Nanobody substitutions against a bacterial ABC transporter subunit

The starting design is a 122-residue nanobody (VHH) modelled against the ATP-binding protein of a bacterial amino acid ABC transporter, which it meets mainly through its CDR2 and CDR3 loops. Every structure and binding effect described here is a computational prediction, not a measurement.

Target sequence: MSAISTDLVTVRGVRKRFGAREVLRDIDLNVSSGSITVILGTNGAGKTTLLRILGLLERADEGTVIYDGIVPSVSTVTYGASTASPAQDKRYLPLRRQMLLAFQHPAIFSGSVLSNVTYGLELRGISRADAEERSMAALRDAGIAERAHQHASSLSGGEAARLSVARALALQPPLLLLDEPSASLDPYGTKLLEDLLLHMRDDLGMTAVVVTQDIFEARRVADQVAFLHEGRIIEQAPRDTFFSHPRDDRTRRFVAGELLV

Starting binder: EVQLVESGGGLVQPGRSLTLSCAASGFSVDRKTVGWYRQAPGKQRELVAAIQPIVYLYADSVKGRFTISRDNAKNSIYLQMNSLRPEDTALYYCALAKKPPRRIEESDFDYWGQGTQVTVSS

Computed backbone of the complex, before any changes:
């Protein structure tokens, strides 16, 4: 038997500086199609910056990011020549529209909870009627359908996180980028999110990158784990190998709960 | 009953193009993992292209030359083959999986067509 898989996103040699502070220092990372890749690291390690670069919301100073399989052709973004932010570059709009980036504090727009889900679908040309139908189904699956017609500003932090889940379910993007998605969730909300991530991977063919400092979340959901420390990927490995046989002493100490100074 | 019927094969000269079609009945192609396989004489059947179920995959030998697509209104799958080479000569099969696999393997496909022959010869 033979199988084909692809790295949906390949990061090579990515560097990022803000003034004198070098936030990312020669990042290599592979994101396999149909997998959940968890990037572990402490606050300040560069996790949010890396995720924004993957999502084409932030430019890198150097390096290459290759997107293969999200749209029919391979898209390669090479940094280091003078460039404006990819967020404003129309060449990448079709690619960006195949991604959903959800931050710990999701953007909530004026209007109903339902309209906060339909917005992304309507931007992508889906009719209002179809967008509302898909959005209501997603809100039911995320457990907040009874809030659908209420003003979105009334949502608690946990309910706002479920809105992010509903947006992902309604849109079903090939690539989902999550920044600390369970940080504001109670245990029930965390389980719901994790179960939905597994469902989206297994049944919908979605690929996810999750940045977090939560080692136990990585143990529960990850296919691949990458350890980001002081702007560098120290190692990337399959979940079981990463936790059982870490190759780098810094990884071993981090997994054991030791402080890295 | 699920049926997949390929068409569009034929004899073509190197460098030319063909479009293969696969009409599905009895099962929707919408948001399903679908693929094109080929089998050259004396060789094992190999995956050419797939949509799994929303990510595009291509064998290295055809990447950049072949494009898989899906038309839900016609319940059909297509393979656009450009810049054809003699080594593309094969019997081409359409395949469909009931459930999306995490990694595509031939055994994951539940329904197969009978195939359409593509011959690339000068």

Numbering runs sequentially along each chain, with no antibody scheme. In the binder's CDR2, P53 rests against target L204 and G205, I54 against target P174, and V55 against target L8 and G69. Binder Y56 lies along a target loop and shares a backbone hydrogen bond with its G69. In CDR3, R102 forms salt bridges with target D202 and D223, while framework K63 pairs with target D68. Each design is compared with its parent, the best design so far.

Does P53E/Y58F affect how the binder binds the target?

Result: It seems to, as predicted binding weakens greatly. Binder P53 sits against target L204 and G205, and binder Y58 grazes target P72. The variant cannot be placed reliably, so its contacts are unknown. A charge beside leucine may be costly, but neither substitution can be singled out.

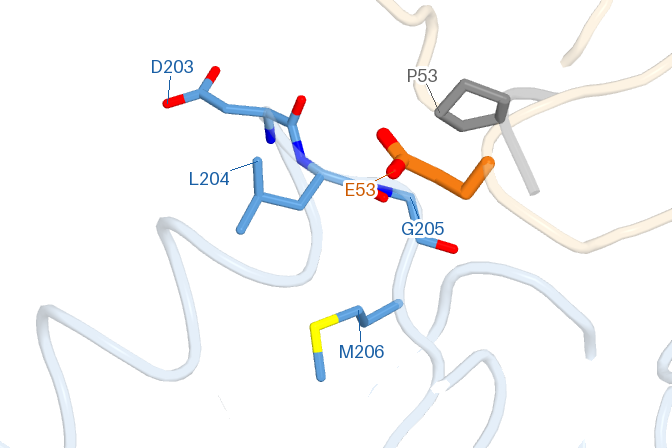
P53E laid onto the parent's pose near target L204 and G205, with the old side chain gray, the new one orange and target residues blue. Dashes in these pictures mark polar contacts in a single prediction; the description keeps to bonds found in a majority of the models.

Is the effect of P53Y/I104L on affinity enhancing, neutral or detrimental?

Result: Strongly detrimental, by prediction. In the parent, CDR3 residue I104 only brushes target A3 and I4. Tyrosine might crowd the spot that proline occupies beside target L204, but there is no dependable pose to check this against.

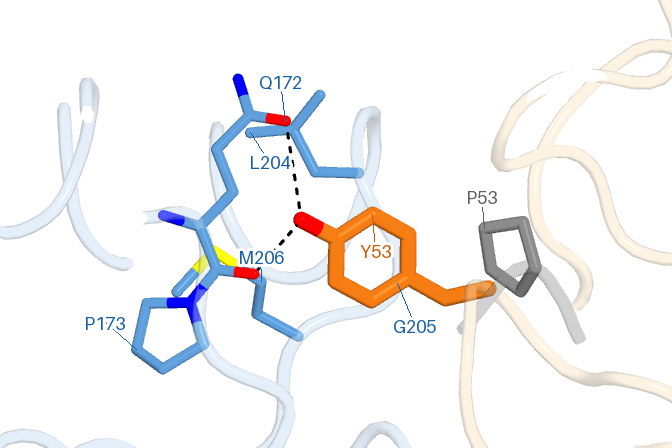
P53Y near target Q172, L204 and G205.

What consequence does R31N/R102Q have for binding?

Result: Modelled binding becomes much weaker, with no trustworthy pose. Replacing R31 in CDR1 removes a like charge near target R134, but glutamine at binder position 102 cannot form salt bridges with target D202 and D223. That loss may outweigh any relief from repulsion.

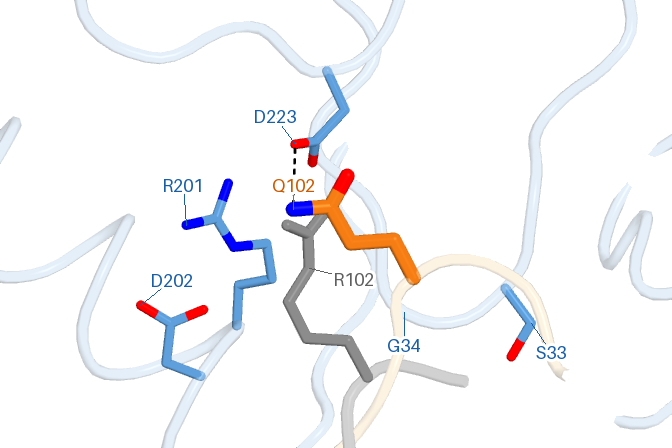
R102Q near target R201, D202 and D223.

Would I54N/I104L strengthen the binder's grip?

Result: Yes, it is predicted to, and this design becomes the parent. Binder N54 keeps isoleucine's contact with target P174 and adds a hydrogen bond to the backbone of target Q172, a job well suited to an amide. Binder L104 still only skims the target. Binder V55, L57 and P100 gain contacts with target P174, S5 and L204, respectively. The hydrogen bond is a plausible contributor, though neither substitution is tested alone.

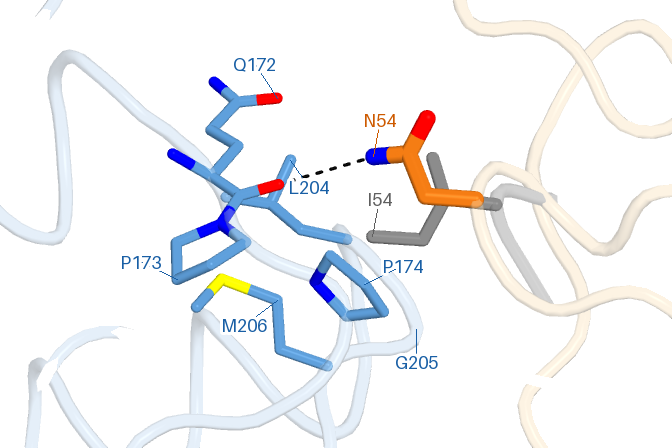
I54N near target Q172, P173 and P174.

Is binding diminished in the Y56E/R102Y variant?

Result: Yes, computed binding falls sharply, and no reliable pose emerges. The binder gives up a ring lying along target G69 to P72, as well as its salt bridge to target D223. Glutamate probably suits that largely nonpolar stretch poorly, and tyrosine supplies no positive charge.

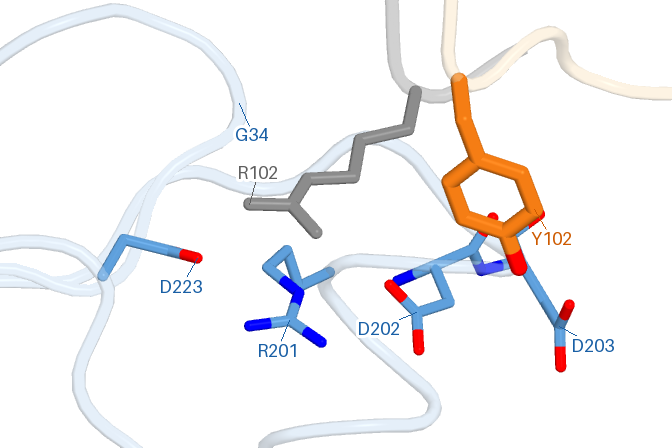
R102Y laid onto the parent's pose near target R201, D202 and D223.

Does L57I/P100F alter binding?

Result: It doesn't appear to, as predicted binding is about level, and the parent stays. Binder L57 in CDR2 touches target I4, S5 and T6, whereas isoleucine reaches only I4. In CDR3, F100 trades proline's contact with target L204 for D202, D203 and G205, while binder R102 loses its contact with target R201 and its bridge to D223. Gains and losses may cancel.

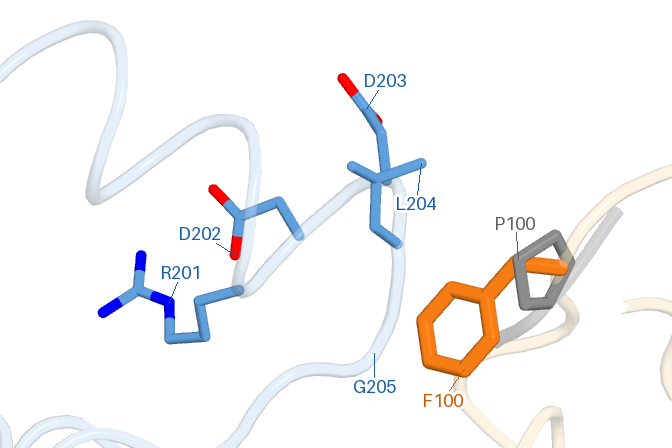
P100F near target D202, D203 and G205.

How would you classify R102T: enhancing, neutral or detrimental?

Result: Detrimental to predicted affinity. Short, neutral threonine makes no lasting contact, whereas arginine lies against target R201 and pairs with target D223. Binder L57 also slips off target S5. Arginine's reach and charge seem worth having despite the like charge nearby.

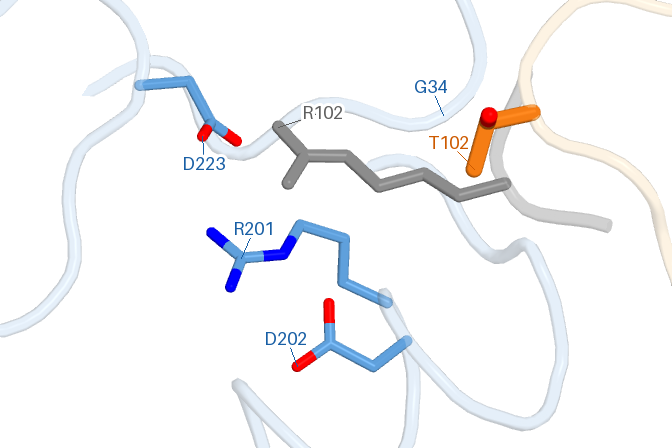
R102T near target R201, D202 and D223.

What does P53S do to binding?

Result: Very little in the model, so it is not kept. Serine exchanges proline's packing against target L204 for a hydrogen bond to that residue's backbone and contact with target G205. Binder R102 meanwhile loses its hold on target R201 and D223, perhaps offsetting the new bond.

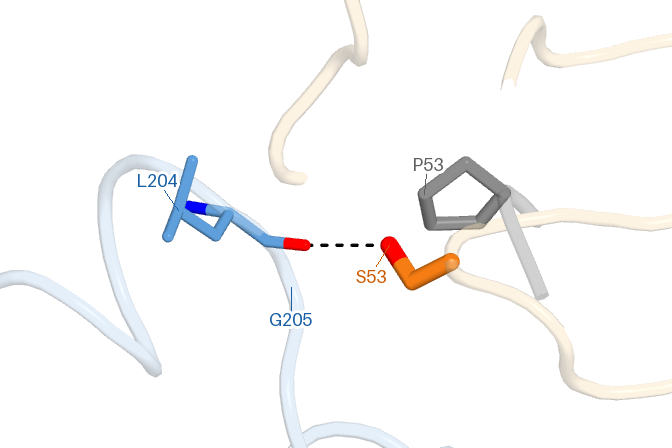
P53S beside target L204 and G205.

Would L57N/P100F tighten the grip?

Result: No, the predicted grip weakens. Binder N57 merely grazes target I4 and S5, binder F100 meets only target G205, and binder R102 again loses its bridge to target D223. Since L57I/P100F holds level, asparagine appears to serve less well than a nonpolar side chain in this setting.

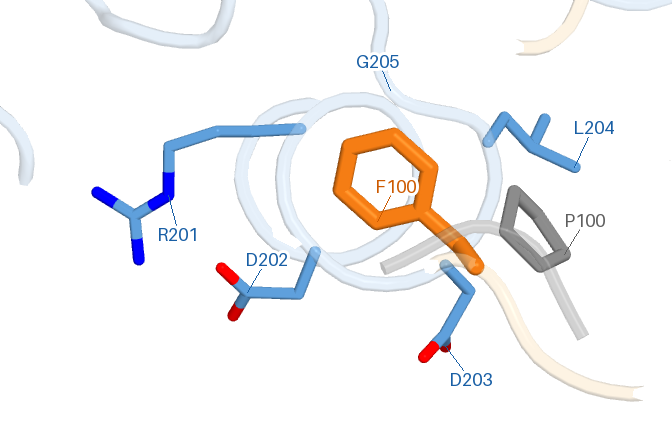
P100F near target D203, L204 and G205.

Is binding reduced in the N54D/V55I variant?

Result: Yes, severely by prediction, and the pose is uncertain. Aspartate's side chain cannot donate a hydrogen bond to the backbone of target Q172, and isoleucine may overfill valine's place among target L8, G69 and P174. Either could be responsible.

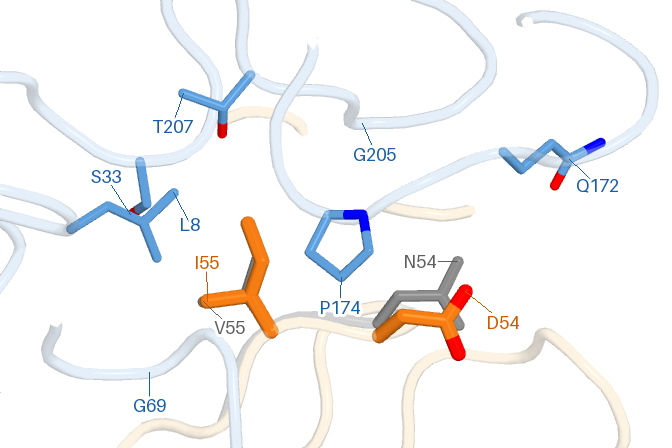
N54D and V55I near target L8, G69, Q172 and P174.

Does Y58W change how well the binder binds?

Result: Apparently not, as computed binding is similar, and the parent stands. Its Y58 hydrogen-bonds to the backbone of target P72, while tryptophan leans against that proline instead, possibly an even trade. Binder L57 also loses touch with target S5.

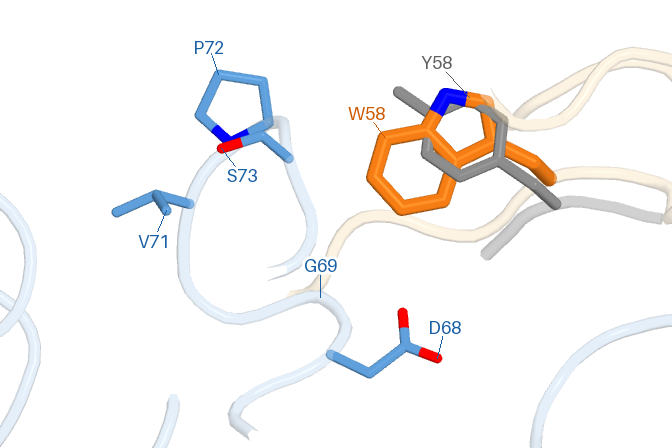
Y58W near target V71, P72 and S73.

Is P100Y enhancing, neutral or detrimental?

Result: Enhancing, by prediction, and it is carried into the new parent. Tyrosine leaves proline's partner, target L204, and spreads over target D202, D203 and G205, although binder V55 loses contact with target P174. Phenylalanine reaches the same residues in L57I/P100F without a gain, so either the hydroxyl suits this acidic patch or L57I masks a benefit of the ring.

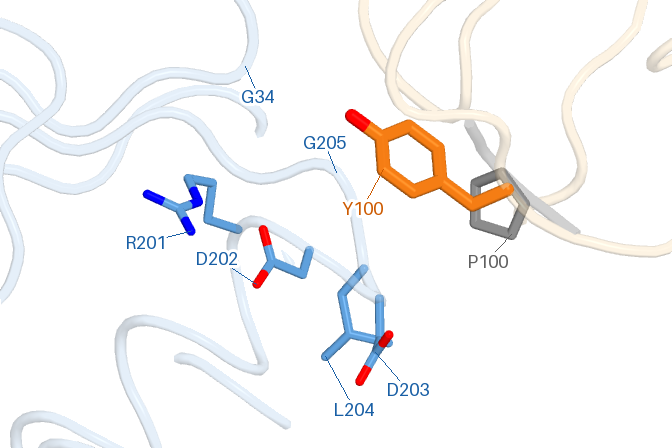
P100Y near target D202, D203 and G205.

What consequence does L57N alone have?

Result: Predicted binding becomes far weaker. Leucine touches target I4 and T6 in this parent, and asparagine keeps only I4. Lost nonpolar packing may contribute, but so small a change in contacts hardly explains so large a drop.

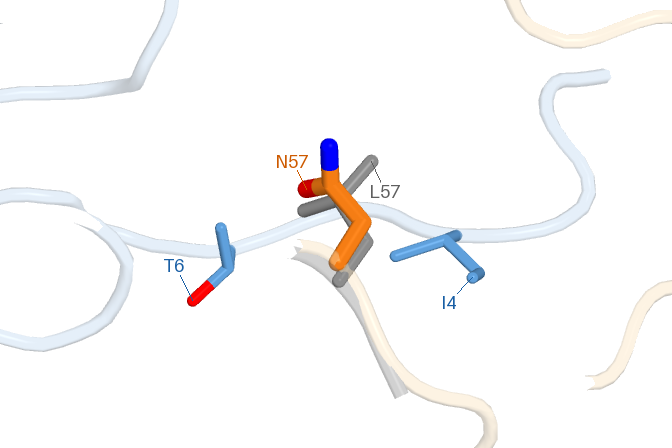
L57N beside target I4 and T6.

Would L57N/R103E strengthen the hold on the target?

Result: No, it is expected to weaken it greatly. Binder N57 again loses target T6. In CDR3, R103 has no lasting contact, and glutamate only brushes target A3 and I4. Binder V55 regains target P174, evidently without making up the loss.

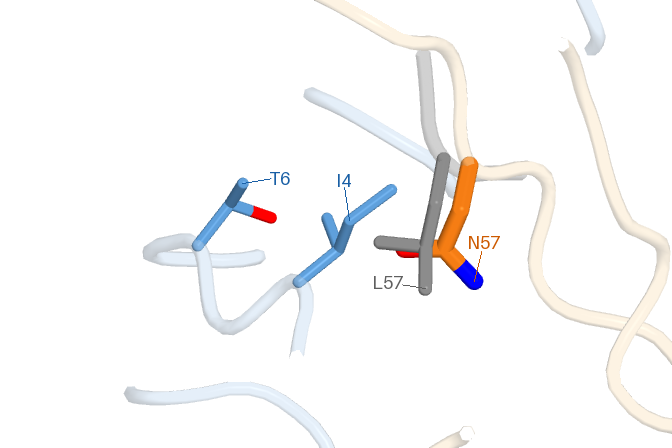
L57N with target I4 and T6.

Is binding diminished in the Q52N/L57N variant?

Result: No, predicted binding is enhanced, and both substitutions are kept. Neither glutamine nor asparagine at CDR2 position 52 contacts the target steadily, and N57 swaps leucine's packing on target I4 and T6 for a faint touch of T6. The contacts do not explain the gain. Because L57N alone fares badly on the same parent, Q52N makes the difference here, perhaps by influencing the loop's shape.

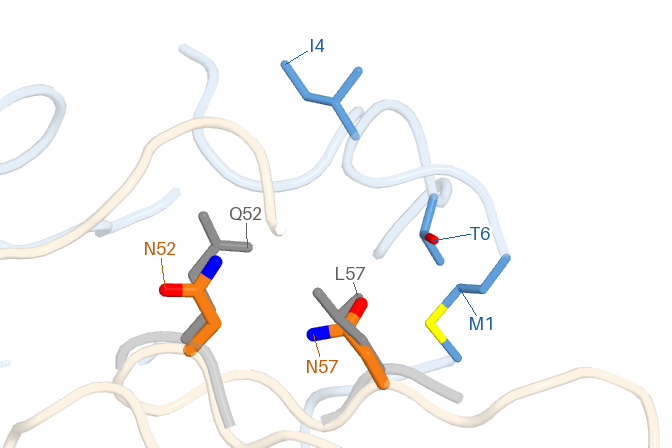
Q52N and L57N with target M1, I4 and T6.

The best design overall is Q52N/I54N/L57N/P100Y/I104L. It is predicted to bind far better than the starting design, with moderate confidence in the modelled interface.

Final binder: EVQLVESGGGLVQPGRSLTLSCAASGFSVDRKTVGWYRQAPGKQRELVAAINPNVYNYADSVKGRFTISRDNAKNSIYLQMNSLRPEDTALYYCALAKKYPRRLEESDFDYWGQGTQVTVSS

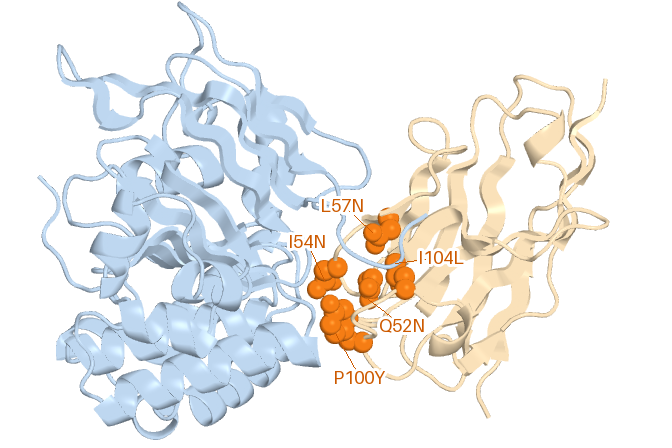
The whole final complex, with the target pale blue, the binder pale orange and side chains that differ from the start as orange spheres.

The predictions favor an interface carried by CDR2 and CDR3, supported by binder K63 pairing with target D68. In CDR2, they favor a small residue at 53 beside target L204, a hydrogen-bond donor at 54 for the backbone of target Q172, compact valine at 55, and aromatic rings at 56 and 58 along target G69 to P72. Several of these preferences rest on paired substitutions and remain tentative. In CDR3, single substitutions support tyrosine at 100 over target D202 and D203, and arginine at 102, which in the final design pairs with target D202 and hydrogen-bonds to the backbone of target G34.

The predictions disfavor designs with acidic residues at binder positions 53, 54 or 56, a bulky ring at 53, or a neutral replacement for R102. At binder position 57 they favor a nonpolar side chain, with asparagine succeeding only when accompanied by N52.